The binder covers a patch of β-strands, a neighbouring loop and the edge of a helix on a Bacteroidota protein, the secretion system C-terminal sorting domain-containing protein.

Target sequence: MIKKLLCVMLFLLSYGWTEAQQIATTTDNPLPLEEQLSFYPNPAKEEVQLTNTTGDLVECTVFNILGDKVVSKSLASVQTDLSLEHVPSGVYIVAFYYKGQTITERLIKE

Starting binder, an antibody Fv: VH: EVQLVESGAEVKKPGSSVKVSCMASGGFFNSYVFSWVRQAPGQGLEWMGGILLILDKINYAQKFQGRVTITADASTSTVYMELSSLRSEDTAVYYCARANPFAPPGEPRNGMDVWGQGTTVTVSS VL: QSALTQPASLSGSPGQSITISCSGSSSYFGDGYKISWYQQHPGKAPKLIIYDVSNRPSGVSDRLSGSKSGTTASLTISGLQAEDEADYYCSSSRFGLKIVFGGGTKLTVL

Predicted starting complex, target first:
Amino acid sequence: MIKKLLCVMLFLLSYGWTEAQQIATTTDNPLPLEEQLSFYPNPAKEEVQLTNTTGDLVECTVFNILGDKVVSKSLASVQTDLSLEHVPSGVYIVAFYYKGQTITERLIKE
Amino acid sequence: EVQLVESGAEVKKPGSSVKVSCMASGGFFNSYVFSWVRQAPGQGLEWMGGILLILDKINYAQKFQGRVTITADASTSTVYMELSSLRSEDTAVYYCARANPFAPPGEPRNGMDVWGQGTTVTVSS
Amino acid sequence: QSALTQPASLSGSPGQSITISCSGSSSYFGDGYKISWYQQHPGKAPKLIIYDVSNRPSGVSDRLSGSKSGTTASLTISGLQAEDEADYYCSSSRFGLKIVFGGGTKLTVL
Repeated sequence: MIKKLLCVMLFLLSYGWTEAQQIATTTDNPLPLEEQLSFYPNPAKEEVQLTNTTGDLVECTVFNILGDKVVSKSLASVQTDLSLEHVPSGVYIVAFYYKGQTITERLIKE
Repeated sequence: EVQLVESGAEVKKPGSSVKVSCMASGGFFNSYVFSWVRQAPGQGLEWMGGILLILDKINYAQKFQGRVTITADASTSTVYMELSSLRSEDTAVYYCARANPFAPPGEPRNGMDVWGQGTTVTVSS
Repeated sequence: QSALTQPASLSGSPGQSITISCSGSSSYFGDGYKISWYQQHPGKAPKLIIYDVSNRPSGVSDRLSGSKSGTTASLTISGLQAEDEADYYCSSSRFGLKIVFGGGTKLTVL
């Protein structure tokens, strides 16, 4: 009984961990959208993982620097894989569409 | 709701400079092209230049190259246009306008879909 | 001297259709260039009415339509109404960063 209570207390005292603390404080100090909608790695080789921690469906489109659409993906999960296998090396713009806003970031494909 | 709010009217002497500001409300400022378009009394629209921060690109219309400077401050979501060596023919309304080159399907793309109210600049001696 | 040529003025009667032309050199109609149309009432900022040659923004009447053939773009207004009396500008844009305007057309509804 006491050991289980101690484990629960130690877990609660571990509020210093960024992921647990962010979950516990989201309603009081929500994360910037740039931290909720992201991708990794960058530069990328053949694949990126798209991250969506908003709790909502987010649409994503990748553009080349001429503004042509390269690929689109719906982000219904916290992590979504996106293949870049047939995407030429270069600079791209990743656009996330959320709450009437267009949120962009540069993607470098090797 | 996206809005563009420009600075107030200006009266300037020939040979001086004017700097007009345009504050964009809401959203991710660096994702959009912000353009400056002027209109002299009774005349048509004239594109002066534009800026897109995500690509670090600024373009000026040939007519204004060397006299116009466009800058932006992402921390305040504000775009500036400075026109130097003013002449009487620079008397006009100066608009800022926004375009989204990365807009989703069904929304305006590359067209200037949001405009400021316009800033009247009068150049007189 | 405008990079795109429009008629300076046009007139029509209520209920008629009218077409405003916009023509220029091939360099404004090439790959990557997009045609837009703007409506401007006296004392007001321009309003985007057509983008990407033929698309209407939300809230723009389906009486307005756009098209392009060769180096000429056209705006057609069907069922002409008094509120259509305005100045109309075409533009050509590459990625929103290289923009030219037509000289404008004053449309009068008689």

Residues are numbered sequentially along each chain, rather than by an antibody convention, and binder residues are marked heavy or light. All structures and binding changes here come from computation, not measurement. Each candidate is made from the running best and compared with it, beginning with the starting design.

Is heavy F28N/S31D/P104L a gain, a loss or neutral for predicted binding?

Result: A large loss. In the starting design, heavy F28 in CDR-H1 lies against target L33, E34, Q101 and I103. Heavy S31 hydrogen-bonds to target T104 and the backbone of T102, while heavy P104 in CDR-H3 rests on target Y97. The candidate has no reliable pose, and any of these replacements could be responsible.

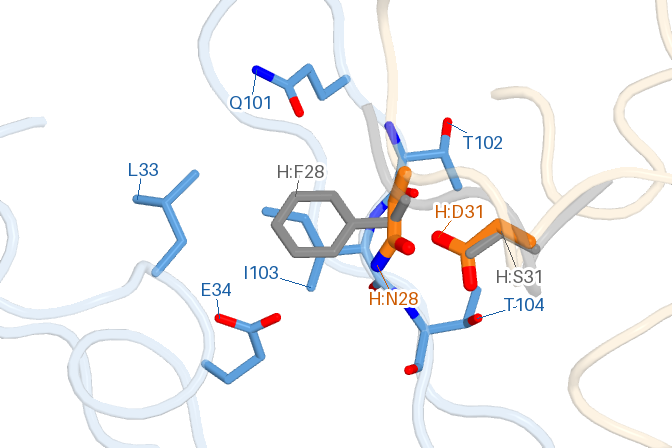
Heavy F28N/S31D laid onto the earlier pose near target L33, E34 and Q101 to T104, with old side chains gray, new ones orange and target residues blue. These views use one predicted model apiece and draw its polar contacts as dashes; only those that persist from model to model count as bonds in the text.

With heavy P104S alone, does predicted binding drop?

Result: Yes, it drops. Proline offers target Y97 a nonpolar ring and restrains the CDR-H3 backbone. Serine does neither, which may explain why the candidate cannot be placed with confidence.

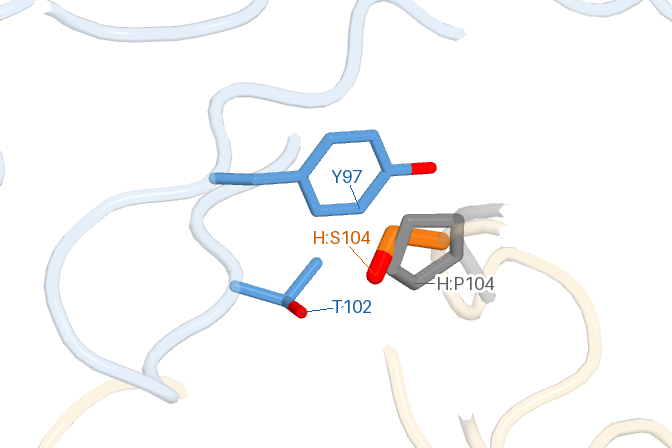
Heavy P104S with target Y97 and T102.

What does heavy F28L/P101I/F102W do to the modelled interaction?

Result: It loosens it greatly. Heavy P101 has no lasting target contact, but heavy F102 nestles against target F63, I93 and T104, and its backbone hydrogen-bonds to Y97. Tryptophan may be too large there, though the pose is uncertain and the other replacements could matter as much.

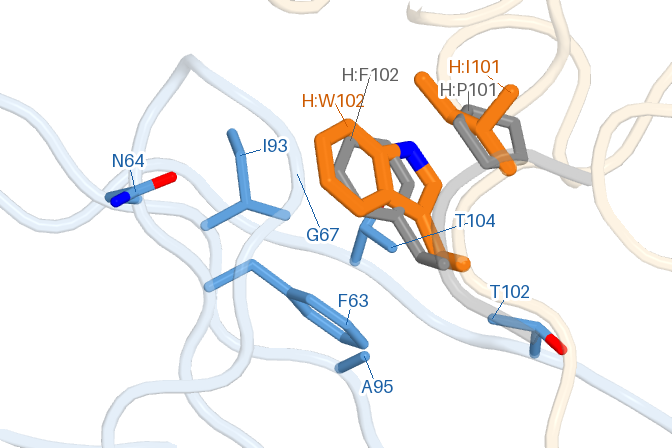
Heavy F102W/P101I with target F63, I93, A95 and T104.

Is heavy F28I/S31D with light F95L expected to increase affinity?

Result: No; a large decrease is expected. Light F95 in CDR-L3 leans on target L66 and G67. This candidate removes its ring and that of heavy F28, and puts a charge at hydrogen-bonding heavy position 31. No dependable pose emerges, and the effects cannot be separated.

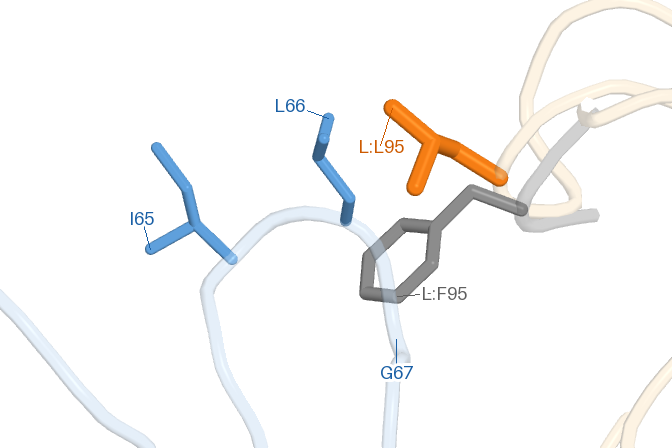
Light F95L laid onto the earlier pose beside target I65, L66 and G67.

True or false: heavy F28M/Y32I/P104L strengthens predicted binding?

Result: False; it gets much weaker, and the pose is unresolved. Heavy Y32 only grazes target T102. The new side chains are all nonpolar, so greasiness alone seems insufficient. Losing the proline at heavy 104, already costly by itself, may contribute.

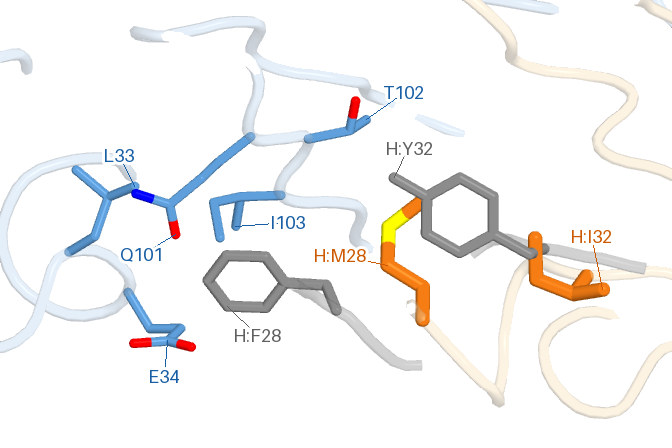
Heavy F28M/Y32I with target L33, E34, Q101, T102 and I103.

Does heavy F28N/I54Y/F102A count as a predicted gain, loss or neutral change?

Result: A large loss. Heavy I54 in CDR-H2 sits against target I93 and E105, where tyrosine adds considerable bulk. The other replacements strip away aromatic rings that contact the target. All are plausible causes, but there is no trustworthy pose to decide among them.

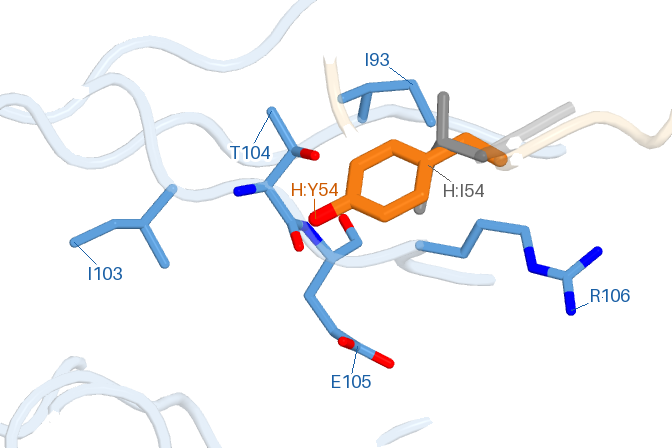
Heavy I54Y laid onto the earlier pose near target I93, T104, E105 and R106.

Does modelled binding drop with heavy F28V/S31K/Y32A?

Result: Yes, steeply. This remodels CDR-H1, shrinking aromatic side chains and placing a long, charged lysine where serine bonds to target T102 and T104. The binding position becomes uncertain, and no single replacement can be blamed.

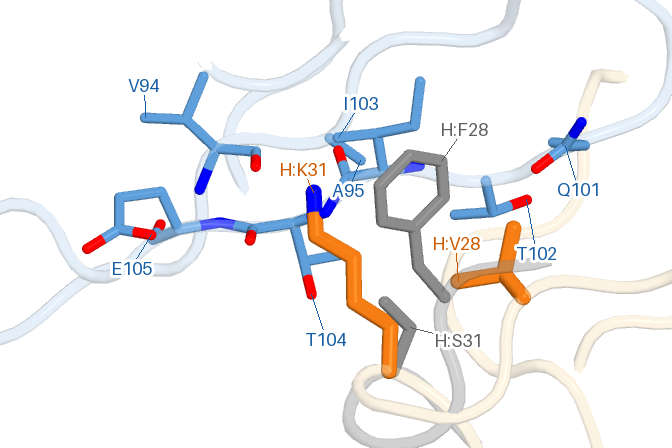
Heavy F28V/S31K laid onto the earlier pose along target Q101 to E105.

How does heavy L55V affect the predicted interaction?

Result: It loosens it. Heavy L55 in CDR-H2 makes a hydrophobic contact with target I93. The shorter valine may not reach as well, although the candidate yields no firm pose to confirm this.

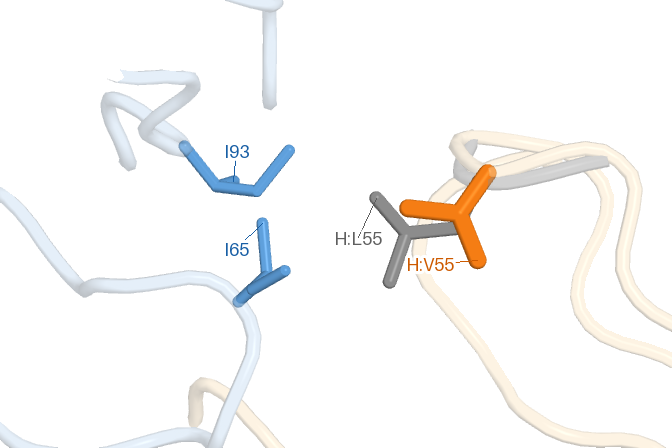
Heavy L55V laid onto the earlier pose with target I65 and I93.

Is heavy S31R expected to raise affinity?

Result: No; a large decrease is expected. Serine's small hydroxyl group can hydrogen-bond at close range to the target strand carrying T102 and T104. Arginine can donate hydrogen bonds too, but probably lacks room, and no convincing pose is found.

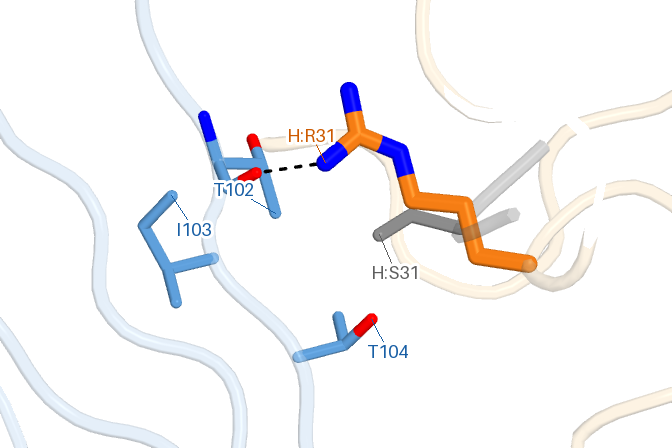
Heavy S31R with target T102, I103 and T104.

True or false: heavy Y32L/N100R with light R94G improves predicted binding?

Result: False; it gets weaker, with the pose left in doubt. Heavy N100 in CDR-H3 hydrogen-bonds to target T102, whereas heavy Y32 just brushes it and light R94 has no consistent contact in the running best. Disturbing the asparagine's bond is a reasonable suspect, but that replacement is not isolated.

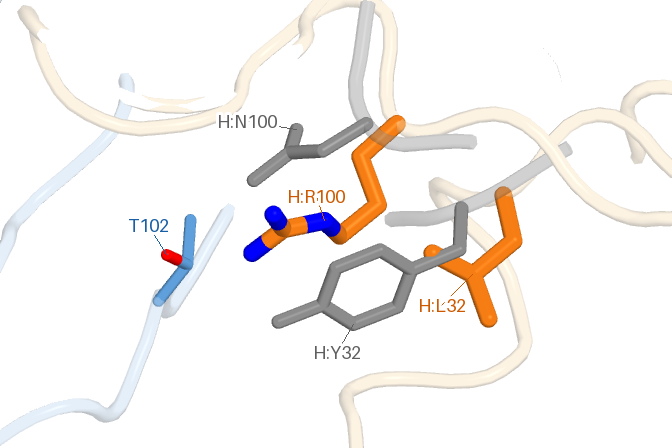
Heavy N100R/Y32L with target T102.

Is heavy F28Y a gain, a loss or neutral for modelled binding?

Result: Neutral. Tyrosine keeps the ring against target Q101 and I103 and forms a hydrogen bond to E34, while the packing with L33 and E34 is lost. These changes may roughly cancel. The starting design remains the running best.

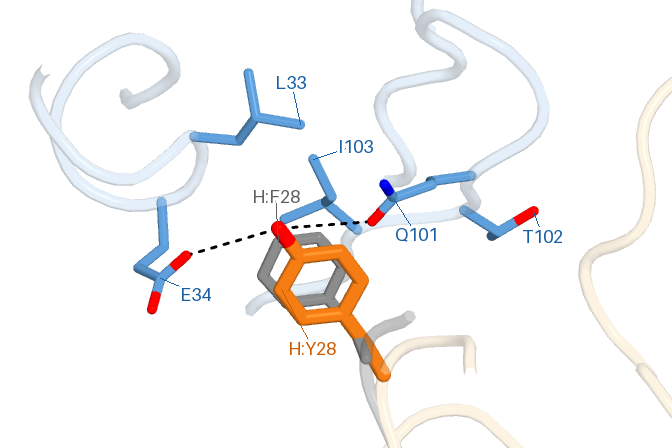
Heavy F28Y with target L33, E34, Q101 and I103.

Does heavy I54V make predicted binding drop?

Result: No, it climbs. Valine retains isoleucine's contacts with target I93 and E105, also meets T104, and gains a hydrogen bond from its backbone to R106. A slightly smaller branched side chain apparently lets CDR-H2 settle closer to the strand. This candidate becomes the running best.

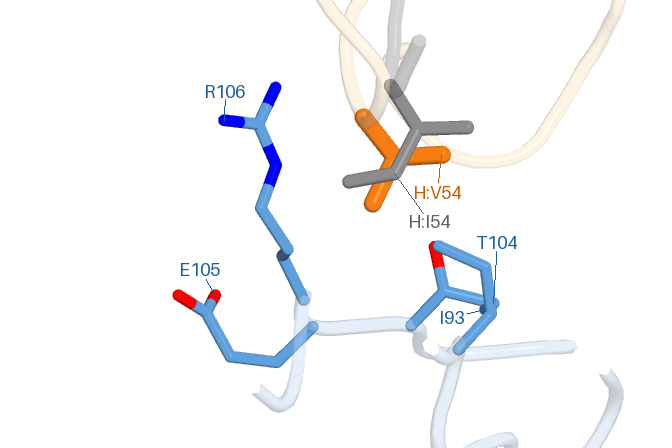
Heavy I54V with target I93, T104, E105 and R106.

What does heavy S31N do to the computed interaction?

Result: It loosens it sharply. In the running best, heavy S31 fits against target T102 and T104, bonding to the backbone of both and to the T104 side chain. Asparagine is polar and uncharged, yet gives no reliable pose. Together with the arginine result, this suggests that serine's small size and precise geometry matter.

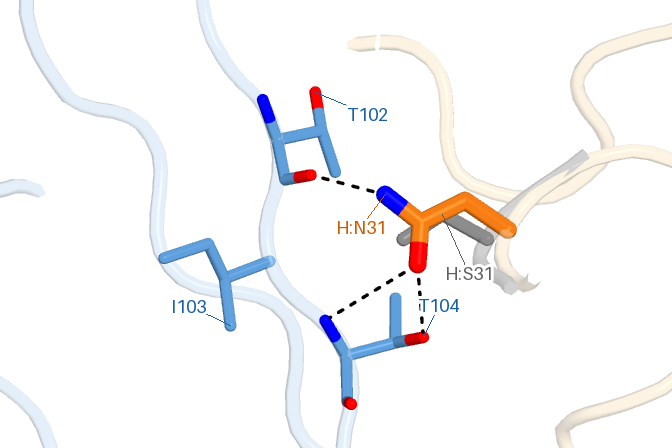
Heavy S31N with target T102, I103 and T104.

Is light F95D expected to increase affinity?

Result: Yes, a large increase is expected. Aspartate still touches target L66 but gives up the phenylalanine's contact with G67. Meanwhile, neighbouring light R94 now lies against L66 and forms a salt bridge with target D68. The benefit seems indirect: removing the ring or adding the charge may help position that arginine. The running best now carries heavy I54V and light F95D.

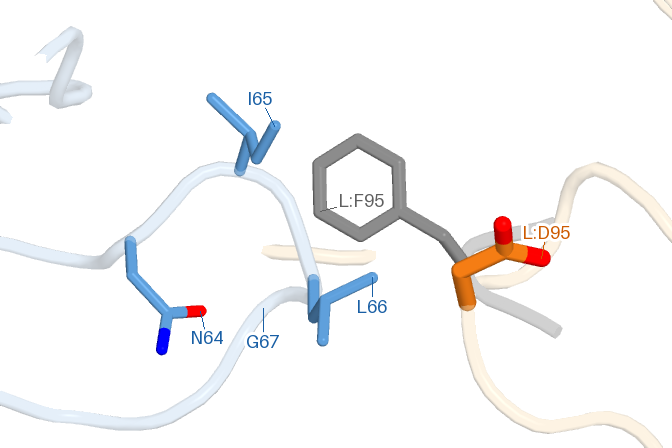
Light F95D beside the target loop from N64 to G67.

True or false: heavy K57Y strengthens modelled binding?

Result: False; it gets much weaker. Neither lysine nor tyrosine at this CDR-H2 position keeps a steady hold on the target. However, light R94 loses its contact with target L66 and its salt bridge to D68. That probably contributes, though the contacts do not show how the heavy-chain replacement causes it. The running best keeps its lysine.

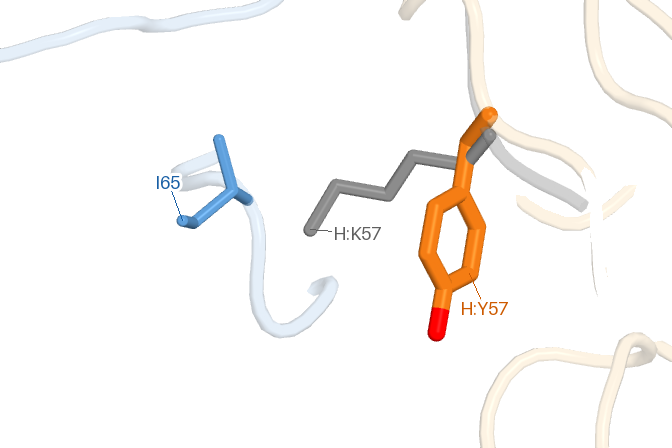
Heavy K57Y with target I65.

Is heavy P105F/R109H with light G30S a predicted gain, loss or neutral change?

Result: A gain. Heavy R109 in CDR-H3 hydrogen-bonds to the backbone of target G67 but brings positive charge near K69. Histidine keeps the bond and, being mostly uncharged, may relieve the repulsion. Heavy F102 also picks up contact with G67. Heavy position 105 only skims K69 before and after, and light position 30 in CDR-L1 has no stable contact either way. The replacements cannot be credited individually, and all are carried forward.

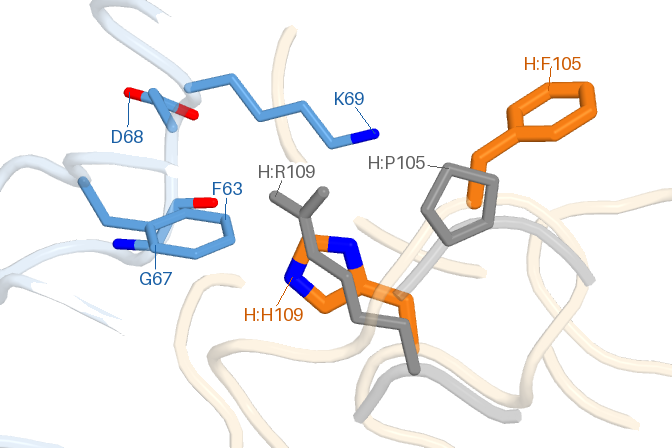
Heavy R109H/P105F with target F63, G67, D68 and K69.

The best design overall carries heavy I54V/P105F/R109H and light G30S/F95D. It is predicted to bind far better than the starting design, and its interface is modelled with confidence.

Its sequence: VH: EVQLVESGAEVKKPGSSVKVSCMASGGFFNSYVFSWVRQAPGQGLEWMGGILLVLDKINYAQKFQGRVTITADASTSTVYMELSSLRSEDTAVYYCARANPFAPFGEPHNGMDVWGQGTTVTVSS VL: QSALTQPASLSGSPGQSITISCSGSSSYFSDGYKISWYQQHPGKAPKLIIYDVSNRPSGVSDRLSGSKSGTTASLTISGLQAEDEADYYCSSSRDGLKIVFGGGTKLTVL

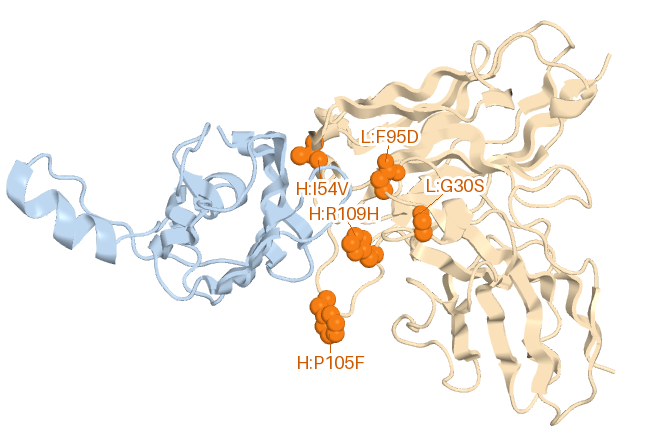
The whole final complex, with the target pale blue, the binder pale orange and side chains that differ from the start as orange spheres.

What, then, does this target want from a binder?

On the strands, the predictions favor close-fitting side chains. Serine at heavy 31 and asparagine at heavy 100 supply hydrogen bonds to the stretch around target T102 and T104. Valine at heavy 54, leucine at heavy 55 and phenylalanine at heavy 102 gather around target I93, with the phenylalanine also reaching F63. Proline at heavy 104 rests on target Y97, and aspartate at heavy 56 pairs with target R106. Beside target E34 and I103, heavy 28 accepts phenylalanine or tyrosine; nonaromatic residues there appear only in weaker combinations, so their own cost is unknown.

At the target loop, the predictions favor aspartate at light 95 next to an arginine at light 94 that can reach target D68. They also favor a hydrogen bond from heavy 109 to the target G67 backbone, possibly best made without a positive charge near K69.

They argue against enlarging heavy S31, shortening heavy L55, exchanging heavy P104 for serine, or putting tyrosine at heavy 57, a position that matters even without a steady contact of its own.